The target was a DNA invertase from Vibrionaceae, possibly a single domain of it.

Target sequence: MQYGYVVRDNDLGIQTKALNDYGCRDIFDDQDIRQVISRLKPGDTLVVWRLDKLANTIASMQQTLDAIHAAGATVWSMNEKFNSGAASKELLYKLMNVIAAAEK

Starting minibinder sequence: SEEELENLSAEELVEIIESGRFEPEYIPALRRIYYEVFKELAEEQGVEEVDEEIVDEYADILVDYIAKNRGKNSEKGLAFLDDLLAKFRERVSQ

In silico complex, binder last:
């Protein structure tokens, strides 16, 4: 199944519109991402407007993506055109790992 | 050695950076890794003949970010990366 995920911040309107225009019928709103992940089944896709709506730091983003993958699901992020089920997850991790190391 | 520097992996660079040993001599390896990542991202997007000058430009932007933010104990890298990726995707789609 395909599910949208939004966070209630200053971008709520943009997120909601983008997901509706994309065709997401089921949108998780104002929920902890960990609770959302616990409901995902193998083959599900979690759709977000931007990656940074899933987490605020590189470390928490990697933890979140790993947890989604462990549930058998994937992420599609519209803004970055990122598909976590494709090779781009590994590519993104390379970028994130170097950035996180440098910022310490 | 020069040969080792040019063949560094992303994982090796992370170790070097985390140990506090990152020096300007590692910049070419970092740039090469980022160049390949951005090129692969464009190919994944379906861009058949990617403009290598755009790929080069975005690799440079990321290298400059790393140099500017090294050691600042910042947590702004994710937002920067998201914005950079989005601009890159748009730029290569023309």
């Amino acid at each position: 199944m395909q599910y949208g995920y939004v966070v209630r911040d200053n971008d709520l309107g943009i997120q909601t519109k983008a997901l509706n225009d994309y065709g997401c019928r089921d949108i998780f709103d104002d929920q902890d991402i960990r609770q959302v992940i616990s409901r995902l089944k193998p083959g599900d896709t979690l759709v977000v407007w931007r990656l940074d709506k899933l987490a605020n730091t590189i470390a928490s983003m990697q933890q979140t993506l790993d947890a989604i993958h462990a549930a058998g699901a994937t992420v599609w992020s519209m803004n970055e055109k990122f598909n976590s089920g494709a090779a781009s997850k590994e590519l993104l991790y390379k970028l994130m790992n170097v950035i996180a190391a440098a910022e310490k | 050695s020069e040969e080792e520097l040019e063949n560094l992996s992303a994982e090796e660079l992370v170790e070097i950076i985390e140990s506090g040993r990152f020096e300007p001599e590692y910049i070419p390896a970092l740039r090469r890794i980022y160049y390949e990542v951005f090129k692969e991202l464009a190919e994944e997007q379906g861009v058949e003949e990617v403009d290598e000058e755009i790929v080069d430009e975005y690799a440079d932007i990321l290298v400059d970010y790393i140099a500017k933010n090294r050691g600042k104990n910042s947590e702004k890298g994710l937002a920067f990366l998201d914005d950079l990726l989005a601009k890159f995707r748009e730029r290569v789609s023309q």

The structures and binding effects here were computed, so they are plausible guesses rather than measurements.

Round one put tryptophan in place of Ile66, on the binder's fourth helix, and predicted affinity fell sharply. The isoleucine had rested against the target's helical Val98, Ile99 and Ala102, whereas the variant could not be placed with confidence. The large indole ring probably did not fit. The starting design remained the incumbent.

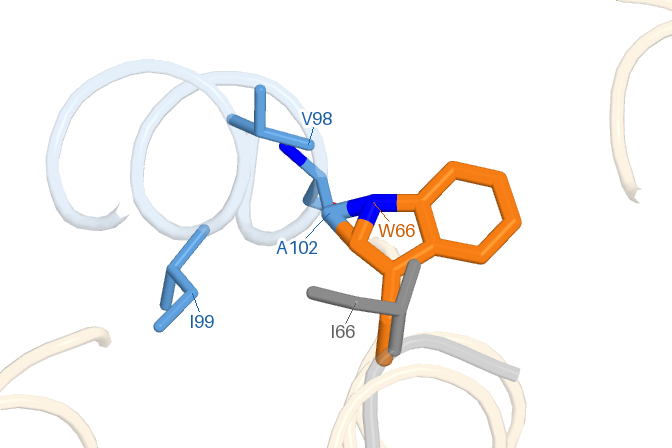
Tryptophan in place of Ile66 near target Val98, Ile99 and Ala102, with the old side chain gray, the new one orange and target residues blue. Here and below, any dashes link polar atoms that lie close in one sampled model; the text counts only contacts that most of the models share.

Round two combined methionine in place of Asn73 with tryptophan in place of Leu85, for a large predicted loss. Asn73, in a binder loop, had shared a backbone hydrogen bond with target Glu103, and Leu85, on the fifth helix, had touched target Glu80. No reliable complex emerged. A disturbed loop or excess bulk could have been responsible, but the mutations were not tested separately.

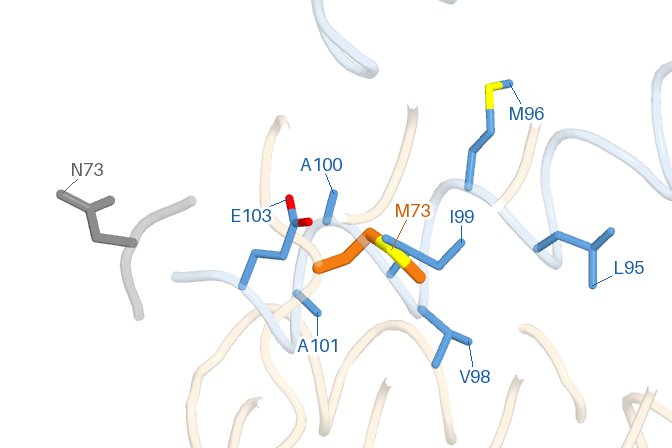
Methionine in place of Asn73, overlaid on the earlier pose near target Ile99, Ala101 and Glu103.

With arginine in place of Tyr34 in round three, the modelled interaction got much weaker. The tyrosine, on the binder's third helix, had covered target Leu95 and Val98, and the variant's position was uncertain. A charged side chain was presumably a poor partner for this greasy patch.

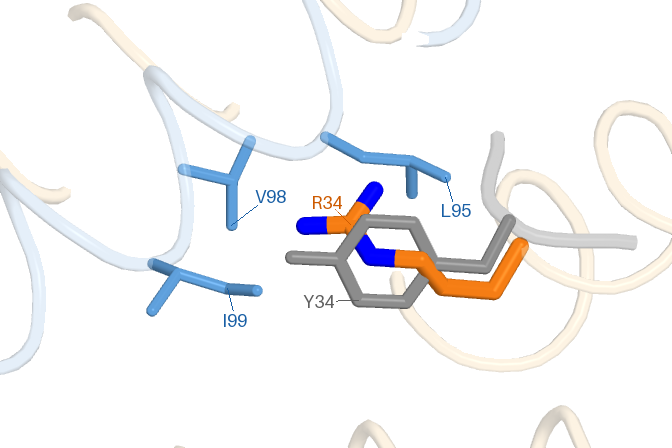
Arginine in place of Tyr34 near target Leu95, Val98 and Ile99.

Round four, with tyrosine in place of Leu78 and threonine in place of Leu81, came out far behind in the prediction. From the binder's fifth helix, Leu78 had contacted target Asn56, Thr57, Ile58 and Met61, while Leu81 met target Leu92, Leu95, Met96 and Ile99. The variant found no dependable arrangement. Either the larger ring or the smaller, more polar threonine might have spoiled the packing.

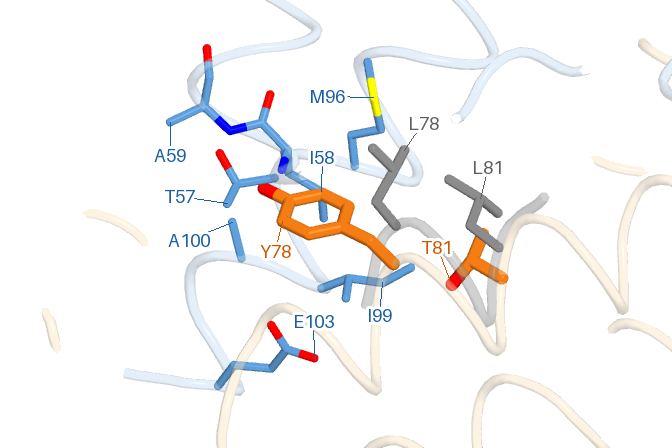
Tyrosine in place of Leu78 and threonine in place of Leu81, overlaid on the earlier pose near target Thr57, Ile58, Met96 and Ile99.

Alanine in place of Ile17 reduced predicted binding in round five. From the binder's second helix, isoleucine had packed against target Ala101 and Ala102, while alanine only grazed target Val98 and Ala101. Despite new contacts elsewhere, binder Glu18 also lost its salt bridge to target Lys104. A methyl group seemed too small to support this edge of the interface.

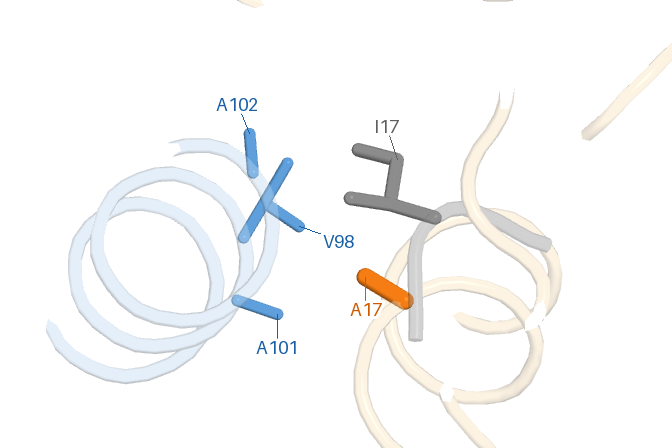
Alanine in place of Ile17 near target Val98, Ala101 and Ala102.

Round six tried glutamate in place of Leu81, and predicted affinity dropped steeply. The leucine's contacts with target Leu92, Leu95, Met96 and Ile99 gave way to an uncertain placement. Burying a carboxylate among such nonpolar residues would likely cost its hydration with nothing in return.

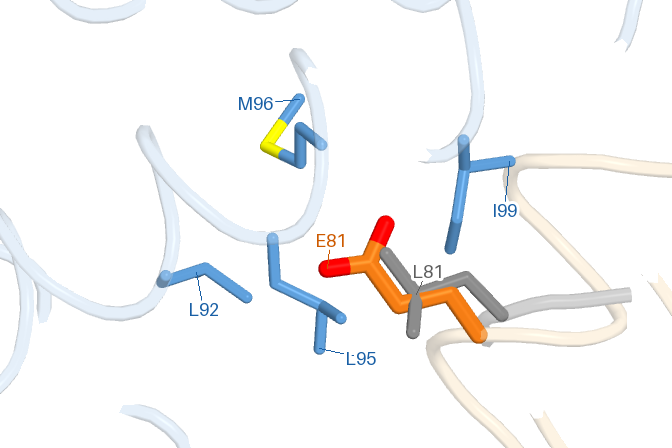
Glutamate in place of Leu81 near target Leu92, Leu95, Met96 and Ile99.

Phenylalanine in place of Ile66, together with asparagine in place of Ala86, brought a large predicted loss in round seven. Ala86, on the binder's fifth helix, had touched target Asn79, and the variant yielded no trustworthy pose. Given the tryptophan result, another ring against target Val98, Ile99 and Ala102 was suspect, though the asparagine may have contributed.

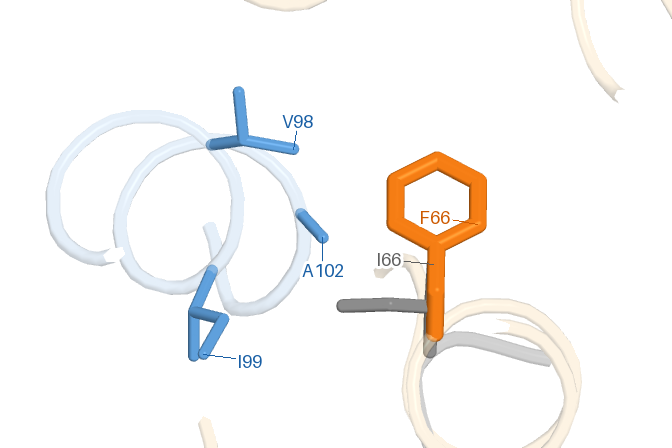
Phenylalanine in place of Ile66 near target Val98, Ile99 and Ala102.

In round eight, methionine in place of Gly71 greatly weakened the modelled interaction. This binder loop glycine had made a backbone hydrogen bond with target Ala102, and the variant did not settle convincingly on the target. The loop may have needed glycine's unusual backbone angles or its lack of a side chain.

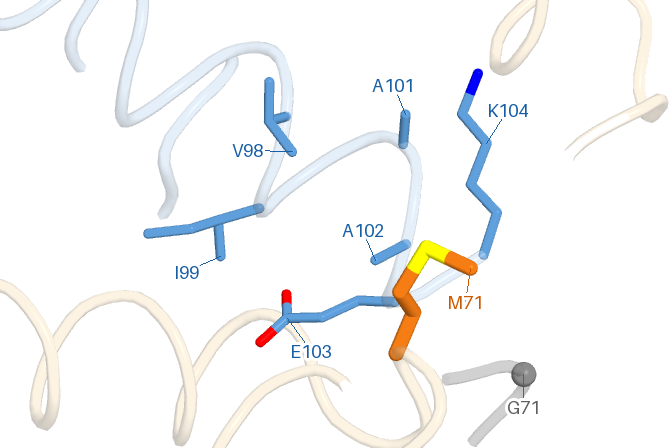
Methionine in place of Gly71, overlaid on the earlier pose near target Ala101, Ala102 and Glu103.

Round nine paired isoleucine in place of Glu75 with glutamine in place of Leu78, and predicted binding was greatly reduced. In the binder loop, isoleucine touched target Thr57 as glutamate had. Glutamine kept target Thr57, Ile58 and Met61 and exchanged Asn56 for Asp52. These small shifts did not explain the loss. A polar amide against target Ile58 and Met61 might, but neither mutation was isolated.

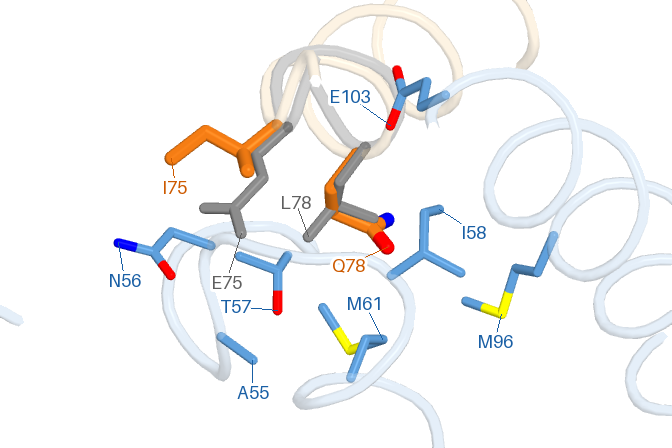
Glutamine in place of Leu78 and isoleucine in place of Glu75 near target Thr57, Ile58 and Met61.

Isoleucine in place of Leu78 came out far behind in the prediction for round ten. The leucine's fit against target Asn56, Thr57, Ile58 and Met61 was replaced by an unreliable pose. Both residues are nonpolar and equal in size, so branching next to the backbone was the likely problem, through crowding or a less stable helix.

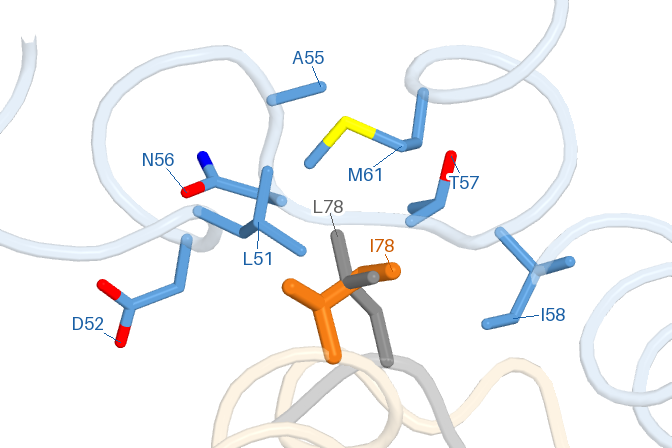
Isoleucine in place of Leu78 near target Asn56, Thr57, Ile58 and Met61.

Round eleven put leucine in place of Tyr65, and predicted affinity fell a long way. The tyrosine, on the binder's fourth helix, had hydrogen bonded to target Glu103, which leucine's side chain cannot do. With no credible complex to inspect, it was unclear whether that bond or the ring's support of the binder mattered.

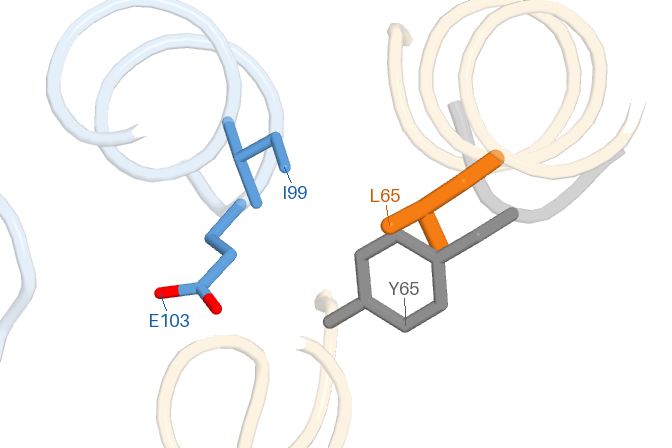
Leucine in place of Tyr65 near target Ile99 and Glu103.

Asparagine in place of Glu75 and glutamine in place of Arg89 gave a predicted gain in round twelve, and the variant became the incumbent. Asparagine left target Thr57 and just brushed target Glu103. On the binder's fifth helix, glutamine still touched target Lys81 but lacked arginine's hydrogen bonds to the target's Glu80 and Lys81 backbone. Binder Tyr34 gained a hydrogen bond to the backbone of target Lys94, while binder Tyr65 lost its bond to Glu103, suggesting that bond was dispensable. Removing like charges near target Glu103 and Lys81 may have helped, but the contacts gave no clear explanation, and neither mutation could be credited alone.

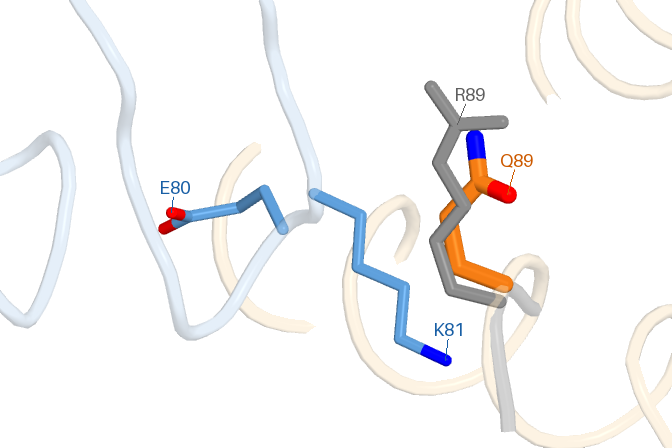
Glutamine in place of Arg89 near target Glu80 and Lys81.

Leucine in place of Ile17 left predicted binding essentially unchanged in round thirteen. It kept target Ala101 and lost Ala102, while binder Val14 picked up contact with Ala101. Unlike alanine, leucine apparently supplied enough nonpolar bulk. The incumbent kept its isoleucine.

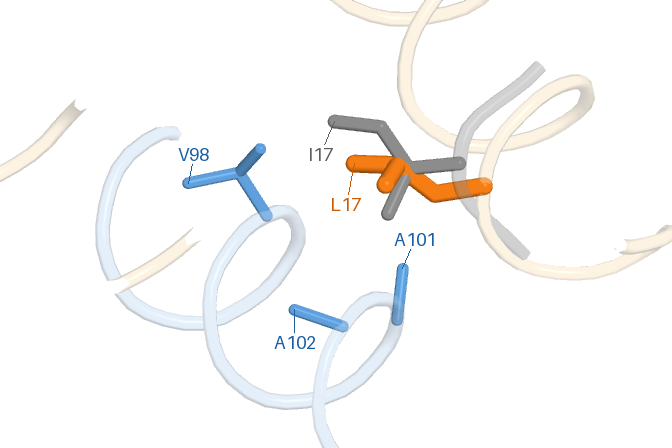
Leucine in place of Ile17 near target Val98, Ala101 and Ala102.

With serine in place of Asp82 in round fourteen, the modelled interaction got stronger. The aspartate, on the binder's fifth helix, had hydrogen bonded to the backbone of target Asp52 but sat near the negative charges of both Asp52 and target Glu80. Serine still touched Asp52 and hydrogen bonded to Glu80, so a neutral hydroxyl probably turned repulsion into attraction. The mutation joined the incumbent.

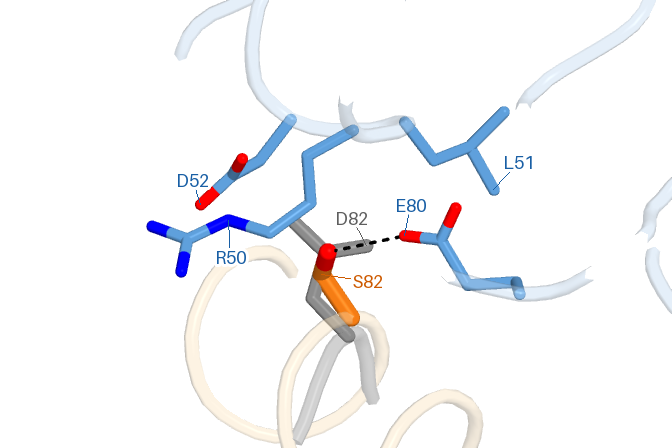
Serine in place of Asp82 near target Asp52 and Glu80.

Predicted affinity rose in round fifteen with serine in place of Ala86, which was carried forward. Both residues touched target Asn79, so the direct contact did not explain the gain. It may have come from a subtle repositioning: binder Ser82 gained a hydrogen bond to the backbone of target Asp52 and binder Leu85 reached target Leu95, although other contacts were lost.

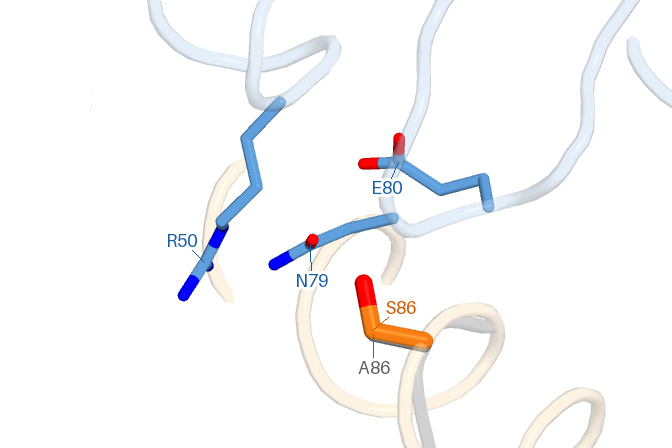
Serine in place of Ala86 near target Arg50, Asn79 and Glu80.

Round sixteen put isoleucine in place of Leu81, for a large predicted loss. The new side chain kept target Met96 and Ile99 but traded Leu95 for Ile58, with which binder Leu78 lost contact. Taken with the glutamate result, this suggested that the pocket needed leucine's shape as well as its nonpolar character.

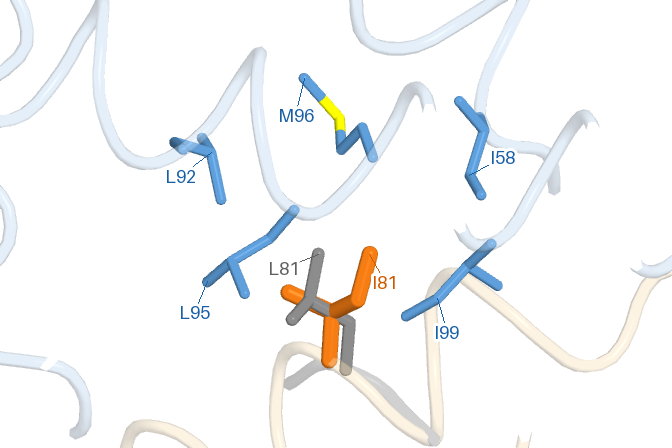
Isoleucine in place of Leu81 near target Ile58, Leu95, Met96 and Ile99.

Leucine in place of Ser86 came out behind in the prediction for round seventeen. It still touched target Asn79, but binder Ser82 and Gln45 lost their hydrogen bonds to the backbone of target Asp52 and Lys81, respectively. A bulky residue at this polar rim perhaps pushed its neighbors out of position, and the incumbent retained serine.

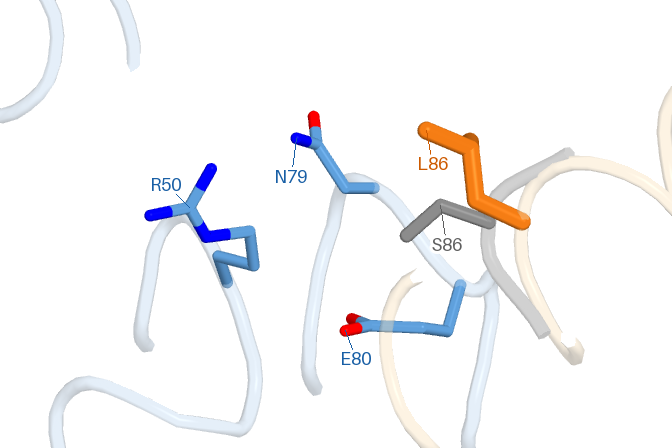
Leucine in place of Ser86 near target Arg50, Asn79 and Glu80.

In round eighteen, methionine in place of Leu78 made no appreciable difference to predicted affinity. It lost target Ala55 but preserved contact with target Asp52, Asn56, Thr57, Ile58 and Met61. Being nonpolar, flexible and unbranched, it could presumably fill the site where isoleucine could not. The incumbent stood.

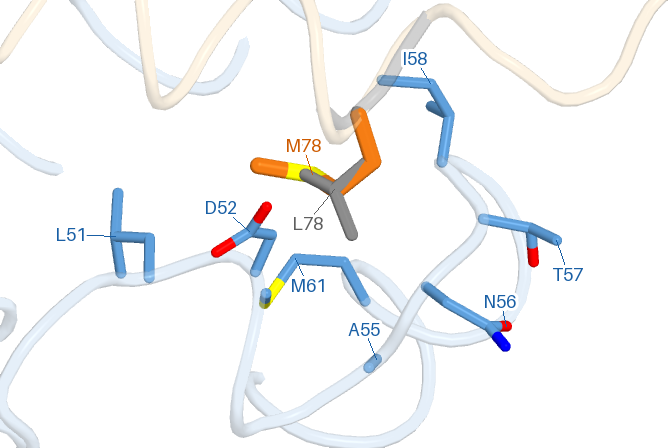
Methionine in place of Leu78 near target Asp52, Thr57, Ile58 and Met61.

The best design overall came from round fifteen and carried Asn75, Ser82, Ser86 and Gln89. It came out far ahead of the start in the prediction, with a confidently modelled interface.

Final sequence: SEEELENLSAEELVEIIESGRFEPEYIPALRRIYYEVFKELAEEQGVEEVDEEIVDEYADILVDYIAKNRGKNSNKGLAFLSDLLSKFQERVSQ

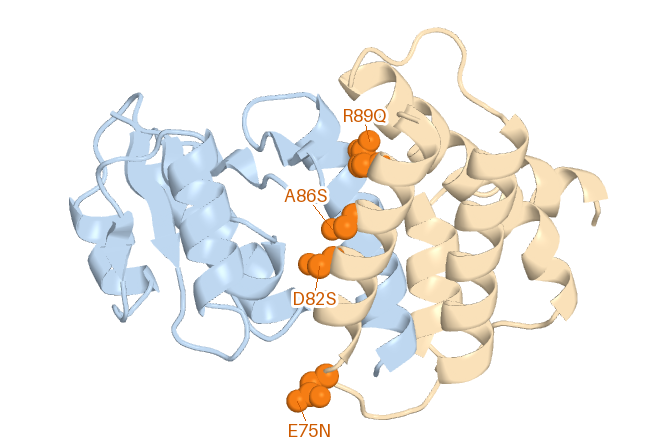
The final complex, with the target pale blue, the binder pale orange and side chains that differ from the start as orange spheres.

The predictions favored a closely fitted nonpolar core against target Leu95, Met96, Val98, Ile99, Ala101 and Ala102, supplied by binder Leu81, Ile66, Tyr34 and isoleucine or leucine at position 17. Against target Ile58 and Met61, they favored leucine or methionine at binder position 78. Binder Gly71 and Tyr65 were best preserved near target Ala102 and Glu103. At the polar rim around target Asp52, Asn79 and Glu80, serines were preferred at binder positions 82 and 86, and neutral Asn75 and Gln89 were favored as a pair. On the binder, the predictions argued against charge at 34 or 81, large rings at 66, isoleucine at 78 or 81, alanine at 17, an acid at 82 and nonpolar bulk at 86.